Mutating a minibinder against a DUF2703 protein

The target is a DUF2703 domain-containing protein from the Bacteroidota/Chlorobiota group: MVRVEVQYFRGCPNSDEMIRQVKEAIKDLDGVEYNEVLIETEELARKYGFRGSPTLLINGKDFEGMPIPPLASLSCRVYIKGLPTIEQIREKISSILENK

The starting binder is an 84-residue minibinder: SKEEELERAMKQLRDEMLFLLKEELPGLDPKIIEEVYDRYEPELRKWVKKFVDKDEEVPSKEAIEKFGAPILKELKEIDKKLNQ

Predicted starting complex, target first:
Amino acid sequence: MVRVEVQYFRGCPNSDEMIRQVKEAIKDLDGVEYNEVLIETEELARKYGFRGSPTLLINGKDFEGMPIPPLASLSCRVYIKGLPTIEQIREKISSILENK
Amino acid sequence: SKEEELERAMKQLRDEMLFLLKEELPGLDPKIIEEVYDRYEPELRKWVKKFVDKDEEVPSKEAIEKFGAPILKELKEIDKKLNQ
Repeated sequence: MVRVEVQYFRGCPNSDEMIRQVKEAIKDLDGVEYNEVLIETEELARKYGFRGSPTLLINGKDFEGMPIPPLASLSCRVYIKGLPTIEQIREKISSILENK
Repeated sequence: SKEEELERAMKQLRDEMLFLLKEELPGLDPKIIEEVYDRYEPELRKWVKKFVDKDEEVPSKEAIEKFGAPILKELKEIDKKLNQ
């Protein structure tokens, strides 16, 4: 079972697109648990160690390898290299599913 | 390239900042909001470039606070004059 989570804040430019990409990547995969977590407050941001919106976690690990920030805050996350592609997301999850 | 990465960062910050400014001033012509933003863009770009060149995360909250505040102040003055 692979846990896939998107943490997001309303109105950030990449959030809708990442959610769409993740849903497309997993739609035909068995053994995936998918969650969306809306981070609306600075308290929730600190509680979740929020890296900014959107953040993709697979089994609790950031897809880009970003560590939990020392001072989490409610903000948008800038993806300077672009968002992960549907194929990159699918390959990562499929690789984890196959290691059984 | 670093140039493509900078442009990507600037587009994402522009989209975020314009969204927030339009939410704050929904009755103001969006083209006015964009024009004021564009005057501040070179300074924001110079600031963002420091992070991109070092492969560091771009702290969007700091960008919004540092550059968004003076933009919003100017736009509020324009909005006030247009509603006189």

The site on the target is mostly loop: F9 to P13, the adjoining helical residue N14, M66, and the stretch from S73 to G82. The binder meets it mainly with its first helix, helped by a loop and the start of its third helix. All structures and binding effects here are computed estimates, untested by experiment. Each design is made from, and compared with, the best so far, called the template. Mutations always refer to the binder.

Does V58I disrupt the binder's association with the target? No, predicted association is about the same. V58, in the binder's loop, rests against target V78. The slightly larger isoleucine also reaches I80, but the extra hydrophobic contact brings no clear gain, so valine stays.

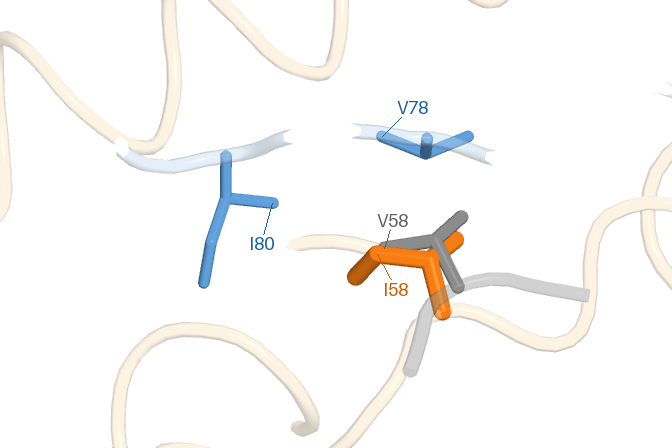
V58I beside target V78 and I80, with the old side chain gray, the new one orange and target residues blue. Each close-up shows one of several predicted models, with close polar atoms joined by dashes; only those that persist from model to model count as bonds in the text.

Is the A9S, L13V, V52A variant a stronger binder than the template? No, it is predicted to be weaker. In the template, L13 of helix 1 lies against target V78, while A9 grazes V78 and I80, and V52 of helix 2 grazes I80. The variant has no reliable modelled placement. Less hydrophobic cover for this patch may be the cause, though no single mutation can be blamed.

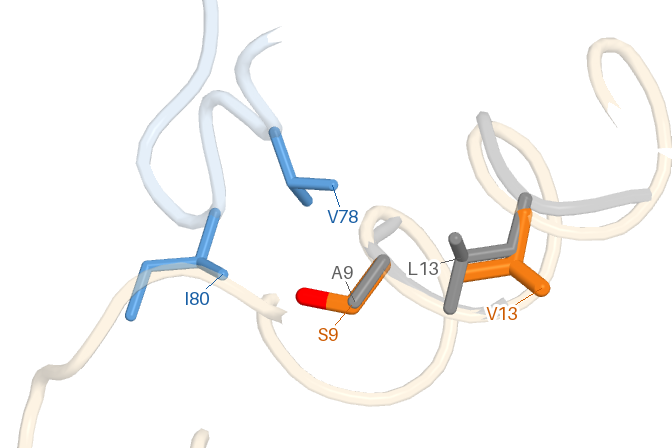
A9S and L13V near target V78 and I80, overlaid on the template's pose.

Would the R8E variant outcompete the template for the target? No, the prediction is that it would lose. R8, in helix 1, hydrogen-bonds to the backbone of target I80 and lies along I80, K81 and G82. Glutamate is shorter and cannot donate that bond, which may be why the variant finds no dependable position.

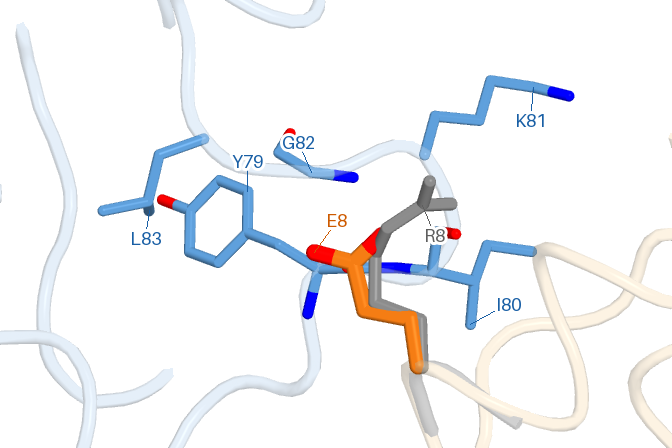
R8E near target I80, K81 and G82, overlaid on the template's pose.

Should I expect Q12E to leave binding intact, or change it? Expect a change for the worse. Q12, in helix 1, hydrogen-bonds to target N14 and the backbone of Y79, and leans on V78 and Y79. Glutamate keeps the shape but trades the amide's hydrogen-bond donor for a negative charge. The variant's placement is uncertain, suggesting that shape alone is not enough.

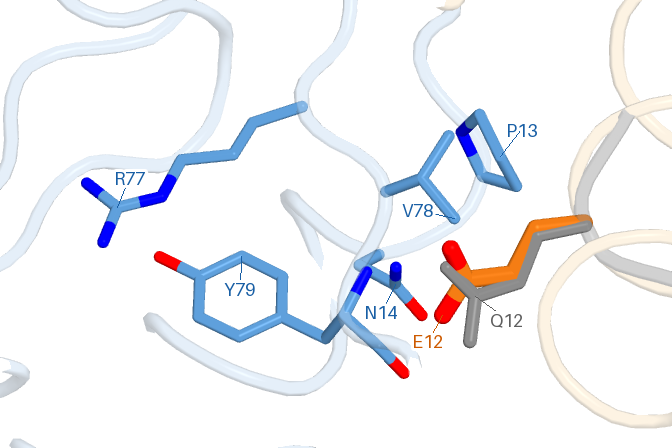
Q12E near target N14, V78 and Y79, overlaid on the template's pose.

Do A9L, E57L and S60A together disrupt association? Yes, predicted association is disrupted, and no clear binding mode emerges. A9 and the loop residue E57 only brush the target, the latter at M66, whereas S60 of helix 3 hydrogen-bonds to the backbone of target C76. Losing the serine hydroxyl could matter, as could crowding by leucine; this design cannot separate the two.

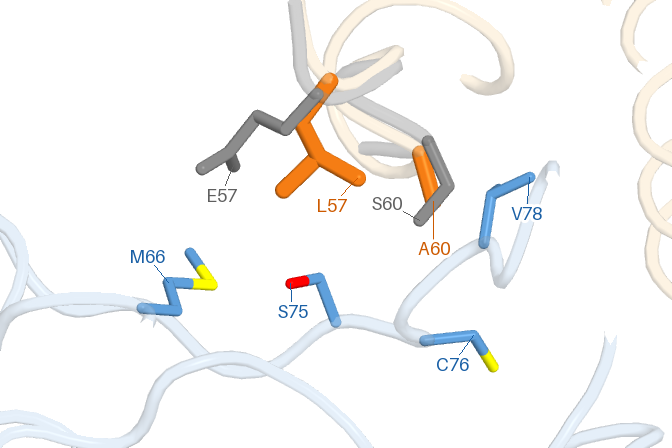
E57L and S60A near target M66 and C76, overlaid on the template's pose.

Is the L13F variant a stronger binder than the template? No, it is modelled as weaker, with no settled position on the target. Phenylalanine is hydrophobic like leucine, but its rigid ring may fit poorly in the space L13 occupies against target V78.

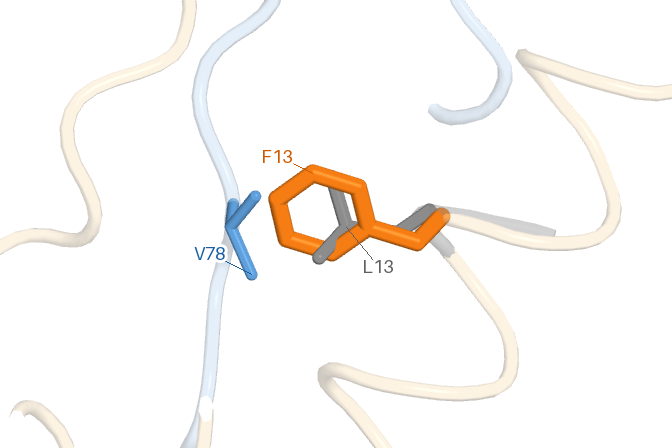
L13F near target V78, overlaid on the template's pose.

Would the E5Q, A9K, L13A variant outcompete the template? No, it would be expected to lose. E5, in helix 1, touches target I80 and forms a salt bridge with K81. The mutations remove that negative charge, put a positive one beside hydrophobic V78 and I80, and trim away most of L13. Any of these could underlie the variant's unresolved placement.

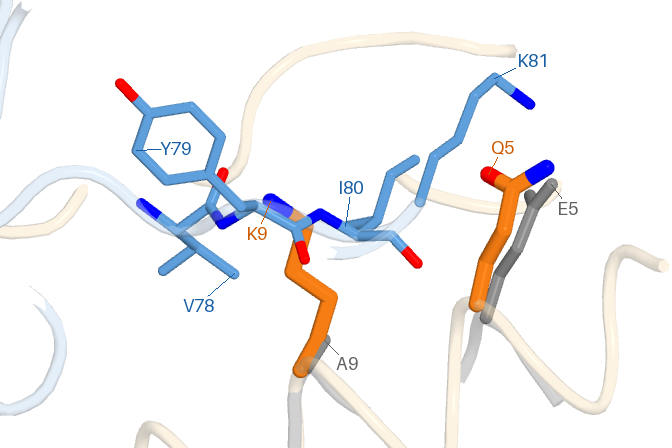
A9K and E5Q near target V78, I80 and K81, overlaid on the template's pose.

Should I expect Q12F to preserve binding, or change it? Expect it to worsen. An aromatic ring might cover target V78 and Y79, but it cannot make glutamine's hydrogen bonds to N14 and the Y79 backbone. No trustworthy arrangement is found for the variant.

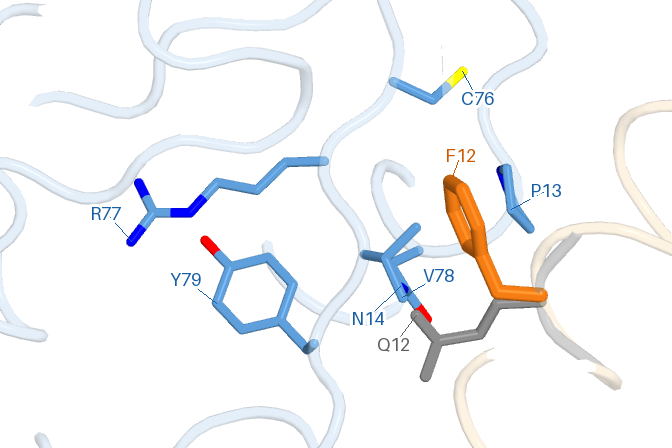
Q12F near target N14, V78 and Y79, overlaid on the template's pose.

Does Q12M disrupt association with the target? Yes, it is predicted to, and the binder's position is again in doubt. Methionine is flexible and close to glutamine in size, so bulk is an unlikely explanation. Taken with the glutamate and phenylalanine results, this points to a need for the amide's hydrogen bonding.

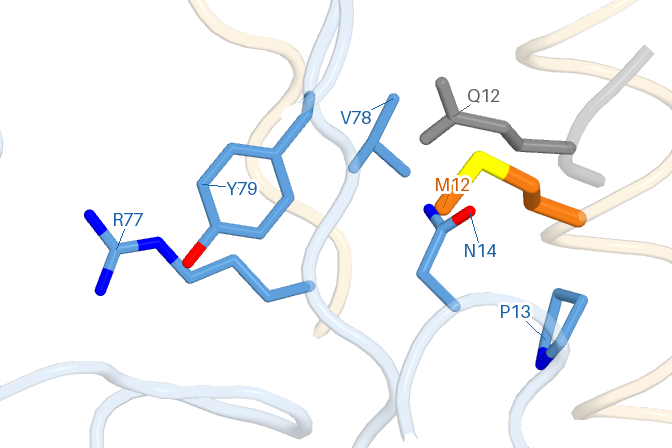
Q12M with target N14, V78 and Y79.

Is the E5I variant a stronger binder than the template? No, weaker by prediction, and without a well-defined pose. Isoleucine could in principle suit target I80, but it offers nothing polar to K81, the salt-bridge partner of E5. This spot may prefer a polar side chain.

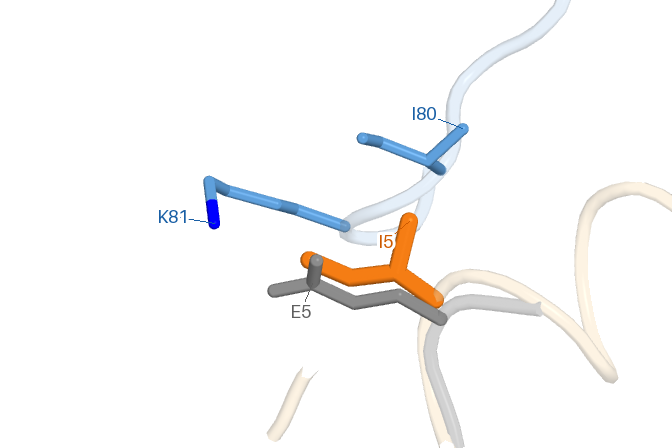
E5I near target I80 and K81, overlaid on the template's pose.

Would the E16R variant outcompete the template? Yes, it is predicted to, by a wide margin. E16, in helix 1, sits against target P13 and C76. Arginine keeps the C76 contact and hydrogen-bonds to the backbone of R10 and G11, plausibly because its long side chain brings donors to the loop's carbonyl oxygens. Elsewhere, binder Q12 now touches P13, and binder E23 forms a salt bridge with target R10. This design becomes the template.

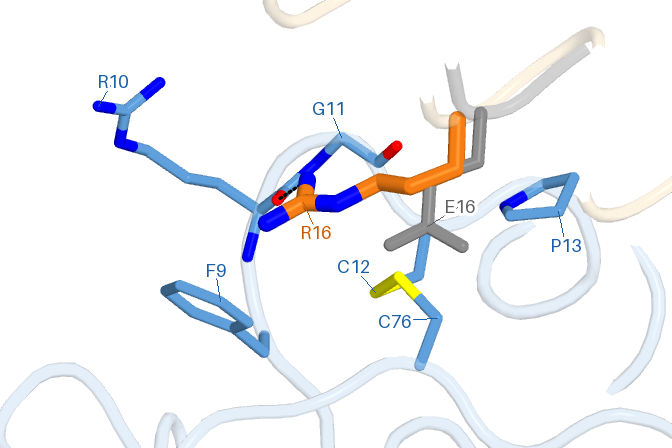
E16R with target R10, G11, P13 and C76.

Should I expect R16I to leave binding intact, or change it? Expect a large change for the worse. Isoleucine touches target P13 and C76, as glutamate did, but loses both backbone hydrogen bonds. Contacts from binder Q12 to P13 and binder E57 to M66 also disappear. Packing at position 16 seems a poor substitute for hydrogen bonding, and arginine stays.

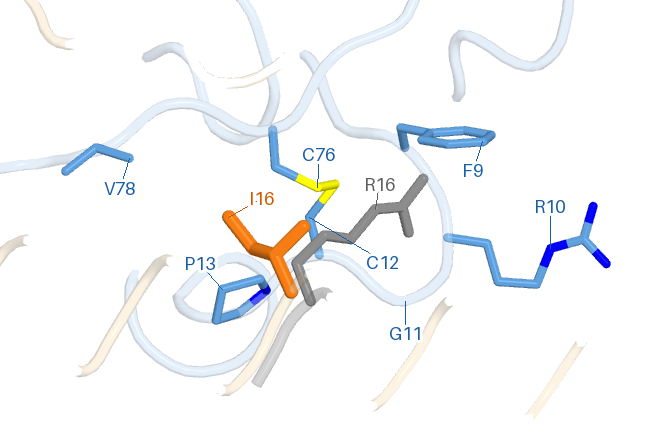
R16I with target R10, G11, P13 and C76.

Does F19W disrupt association? No, predicted association is promoted. F19, in helix 1, lies on target G11, where the absence of a side chain lets a ring approach the backbone. The broader tryptophan covers R10 as well, which apparently outweighs losing the salt bridge between binder E23 and R10. W19 joins the template.

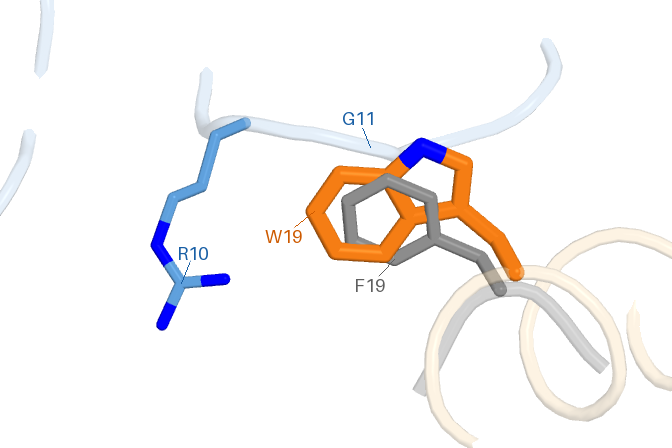
F19W with target R10 and G11.

Is the E5D, L21F, K61N variant a stronger binder than the template? Yes, it is predicted to be stronger. D5 keeps the salt bridge to target K81 and packs against both I80 and K81. Position 21, in helix 1, has no lasting target contact before or after. In helix 3, K61 gives up a salt bridge with target E42, while N61 hydrogen-bonds to the L74 backbone and rests on S75. That new bond is a plausible contributor, but the mutations are not isolated, and all three are carried forward.

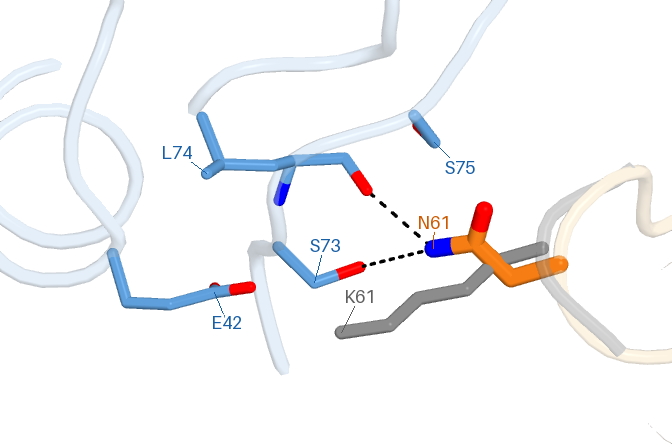
K61N with target E42, L74 and S75.

Would the Q12G, D15E, E56Y variant outcompete the template? No, it is expected to lose heavily, and it cannot be placed with confidence. Glycine removes Q12's hydrogen bonds to target N14 and Y79 and may loosen helix 1. D15, in the same helix, lies against target P13, and the loop residue E56 only skims I80. Earlier results make Q12G a suspect, though the others may contribute.

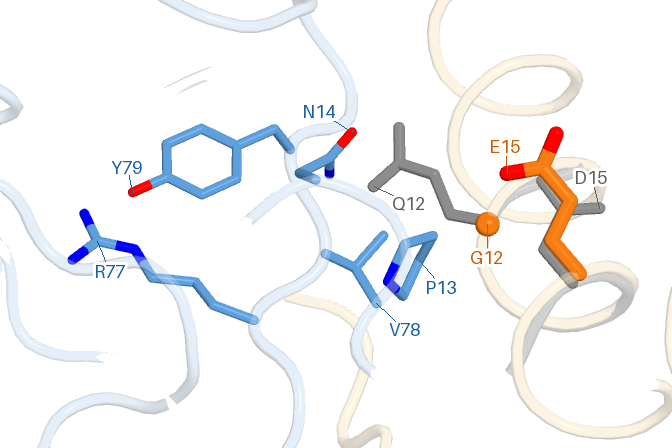
Q12G and D15E near target P13, N14 and Y79, overlaid on the template's pose.

Should I expect E57R to preserve binding, or change it? Expect it to get much worse, with no secure pose. E57 makes only slight contact with target M66, so the contacts do not explain this result. Charge reversal might unsettle the binder's loop or bring repulsion from target R77, but both are guesses.

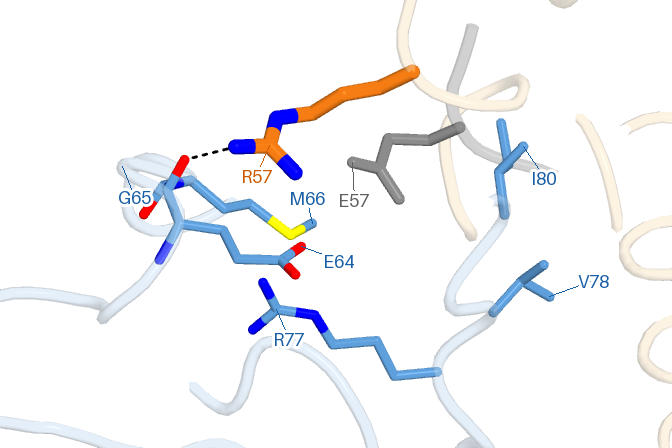
E57R with target M66, R77 and V78.

Do L13Q, W19S and E57D together disrupt association? Yes, severely in the prediction, leaving the binder's position unclear. The mutations put a polar group against target V78, remove the ring covering R10 and G11, and shorten the acidic side chain near M66. Lost packing is a reasonable explanation, but each mutation's share is unknown.

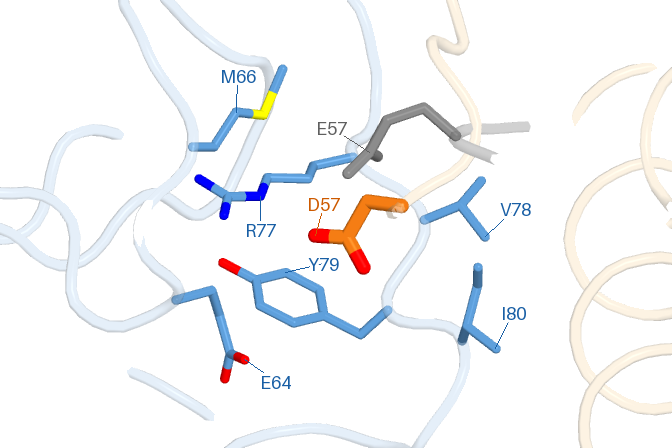
E57D with target M66, R77 and V78.

Is the D5N variant a stronger binder than the template? No, the two are predicted to be roughly equivalent. Asparagine still touches target I80 but loses the packing and salt bridge with K81. In this template, a small polar residue seems sufficient without the charge. D5 is retained.

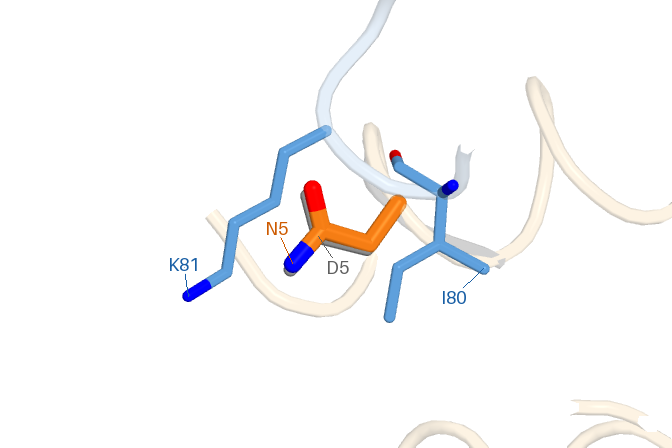
D5N with target I80 and K81.

Would the N61Q variant outcompete the template? No, it is predicted to fall far behind. Glutamine carries the same amide one carbon farther out, yet it loses the hydrogen bond to the target L74 backbone and only grazes L74 and S75. The contact appears to depend on asparagine's exact reach.

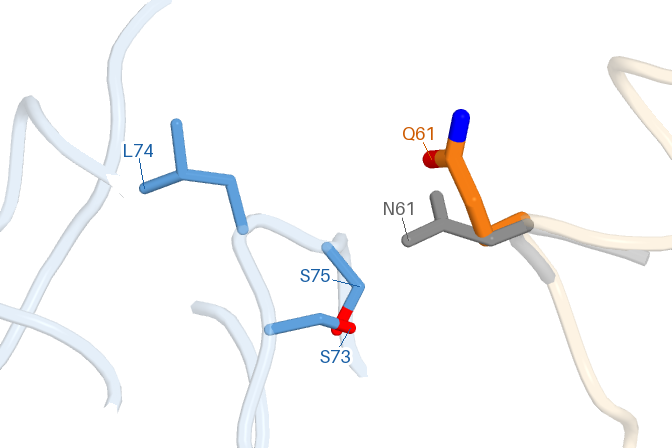
N61Q with target S73, L74 and S75.

The best design overall carries E5D, E16R, F19W, L21F and K61N. It is predicted to bind far better than the starting binder, with a confidently modelled interface. Its sequence is: SKEEDLERAMKQLRDRMLWLFKEELPGLDPKIIEEVYDRYEPELRKWVKKFVDKDEEVPSNEAIEKFGAPILKELKEIDKKLNQ

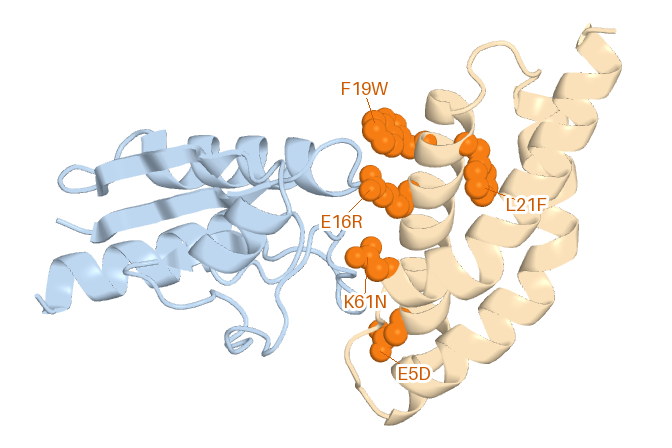
The final complex, with the target pale blue, the binder pale orange and side chains that differ from the start as orange spheres.

What does this target want from a binder? The predictions favor hydrogen bonds to the backbone of its loops: binder R8 to I80, Q12 to Y79 (along with its bond to N14), R16 to R10 and G11, and N61 to L74. Binder S60 adds one to C76, though it is never mutated alone. Around these, the models favor tryptophan at 19 over target R10 and G11, leucine at 13 against V78, valine or isoleucine at 58, and a polar residue such as aspartate or asparagine at 5.

The predictions argue against replacing the amide at 12, lengthening the side chain at 61, and placing glutamate at 8, phenylalanine at 13, isoleucine at 5 or 16, or arginine at 57. Side chains with the right reach and hydrogen-bonding groups appear to matter more here than added hydrophobic bulk or any one salt bridge.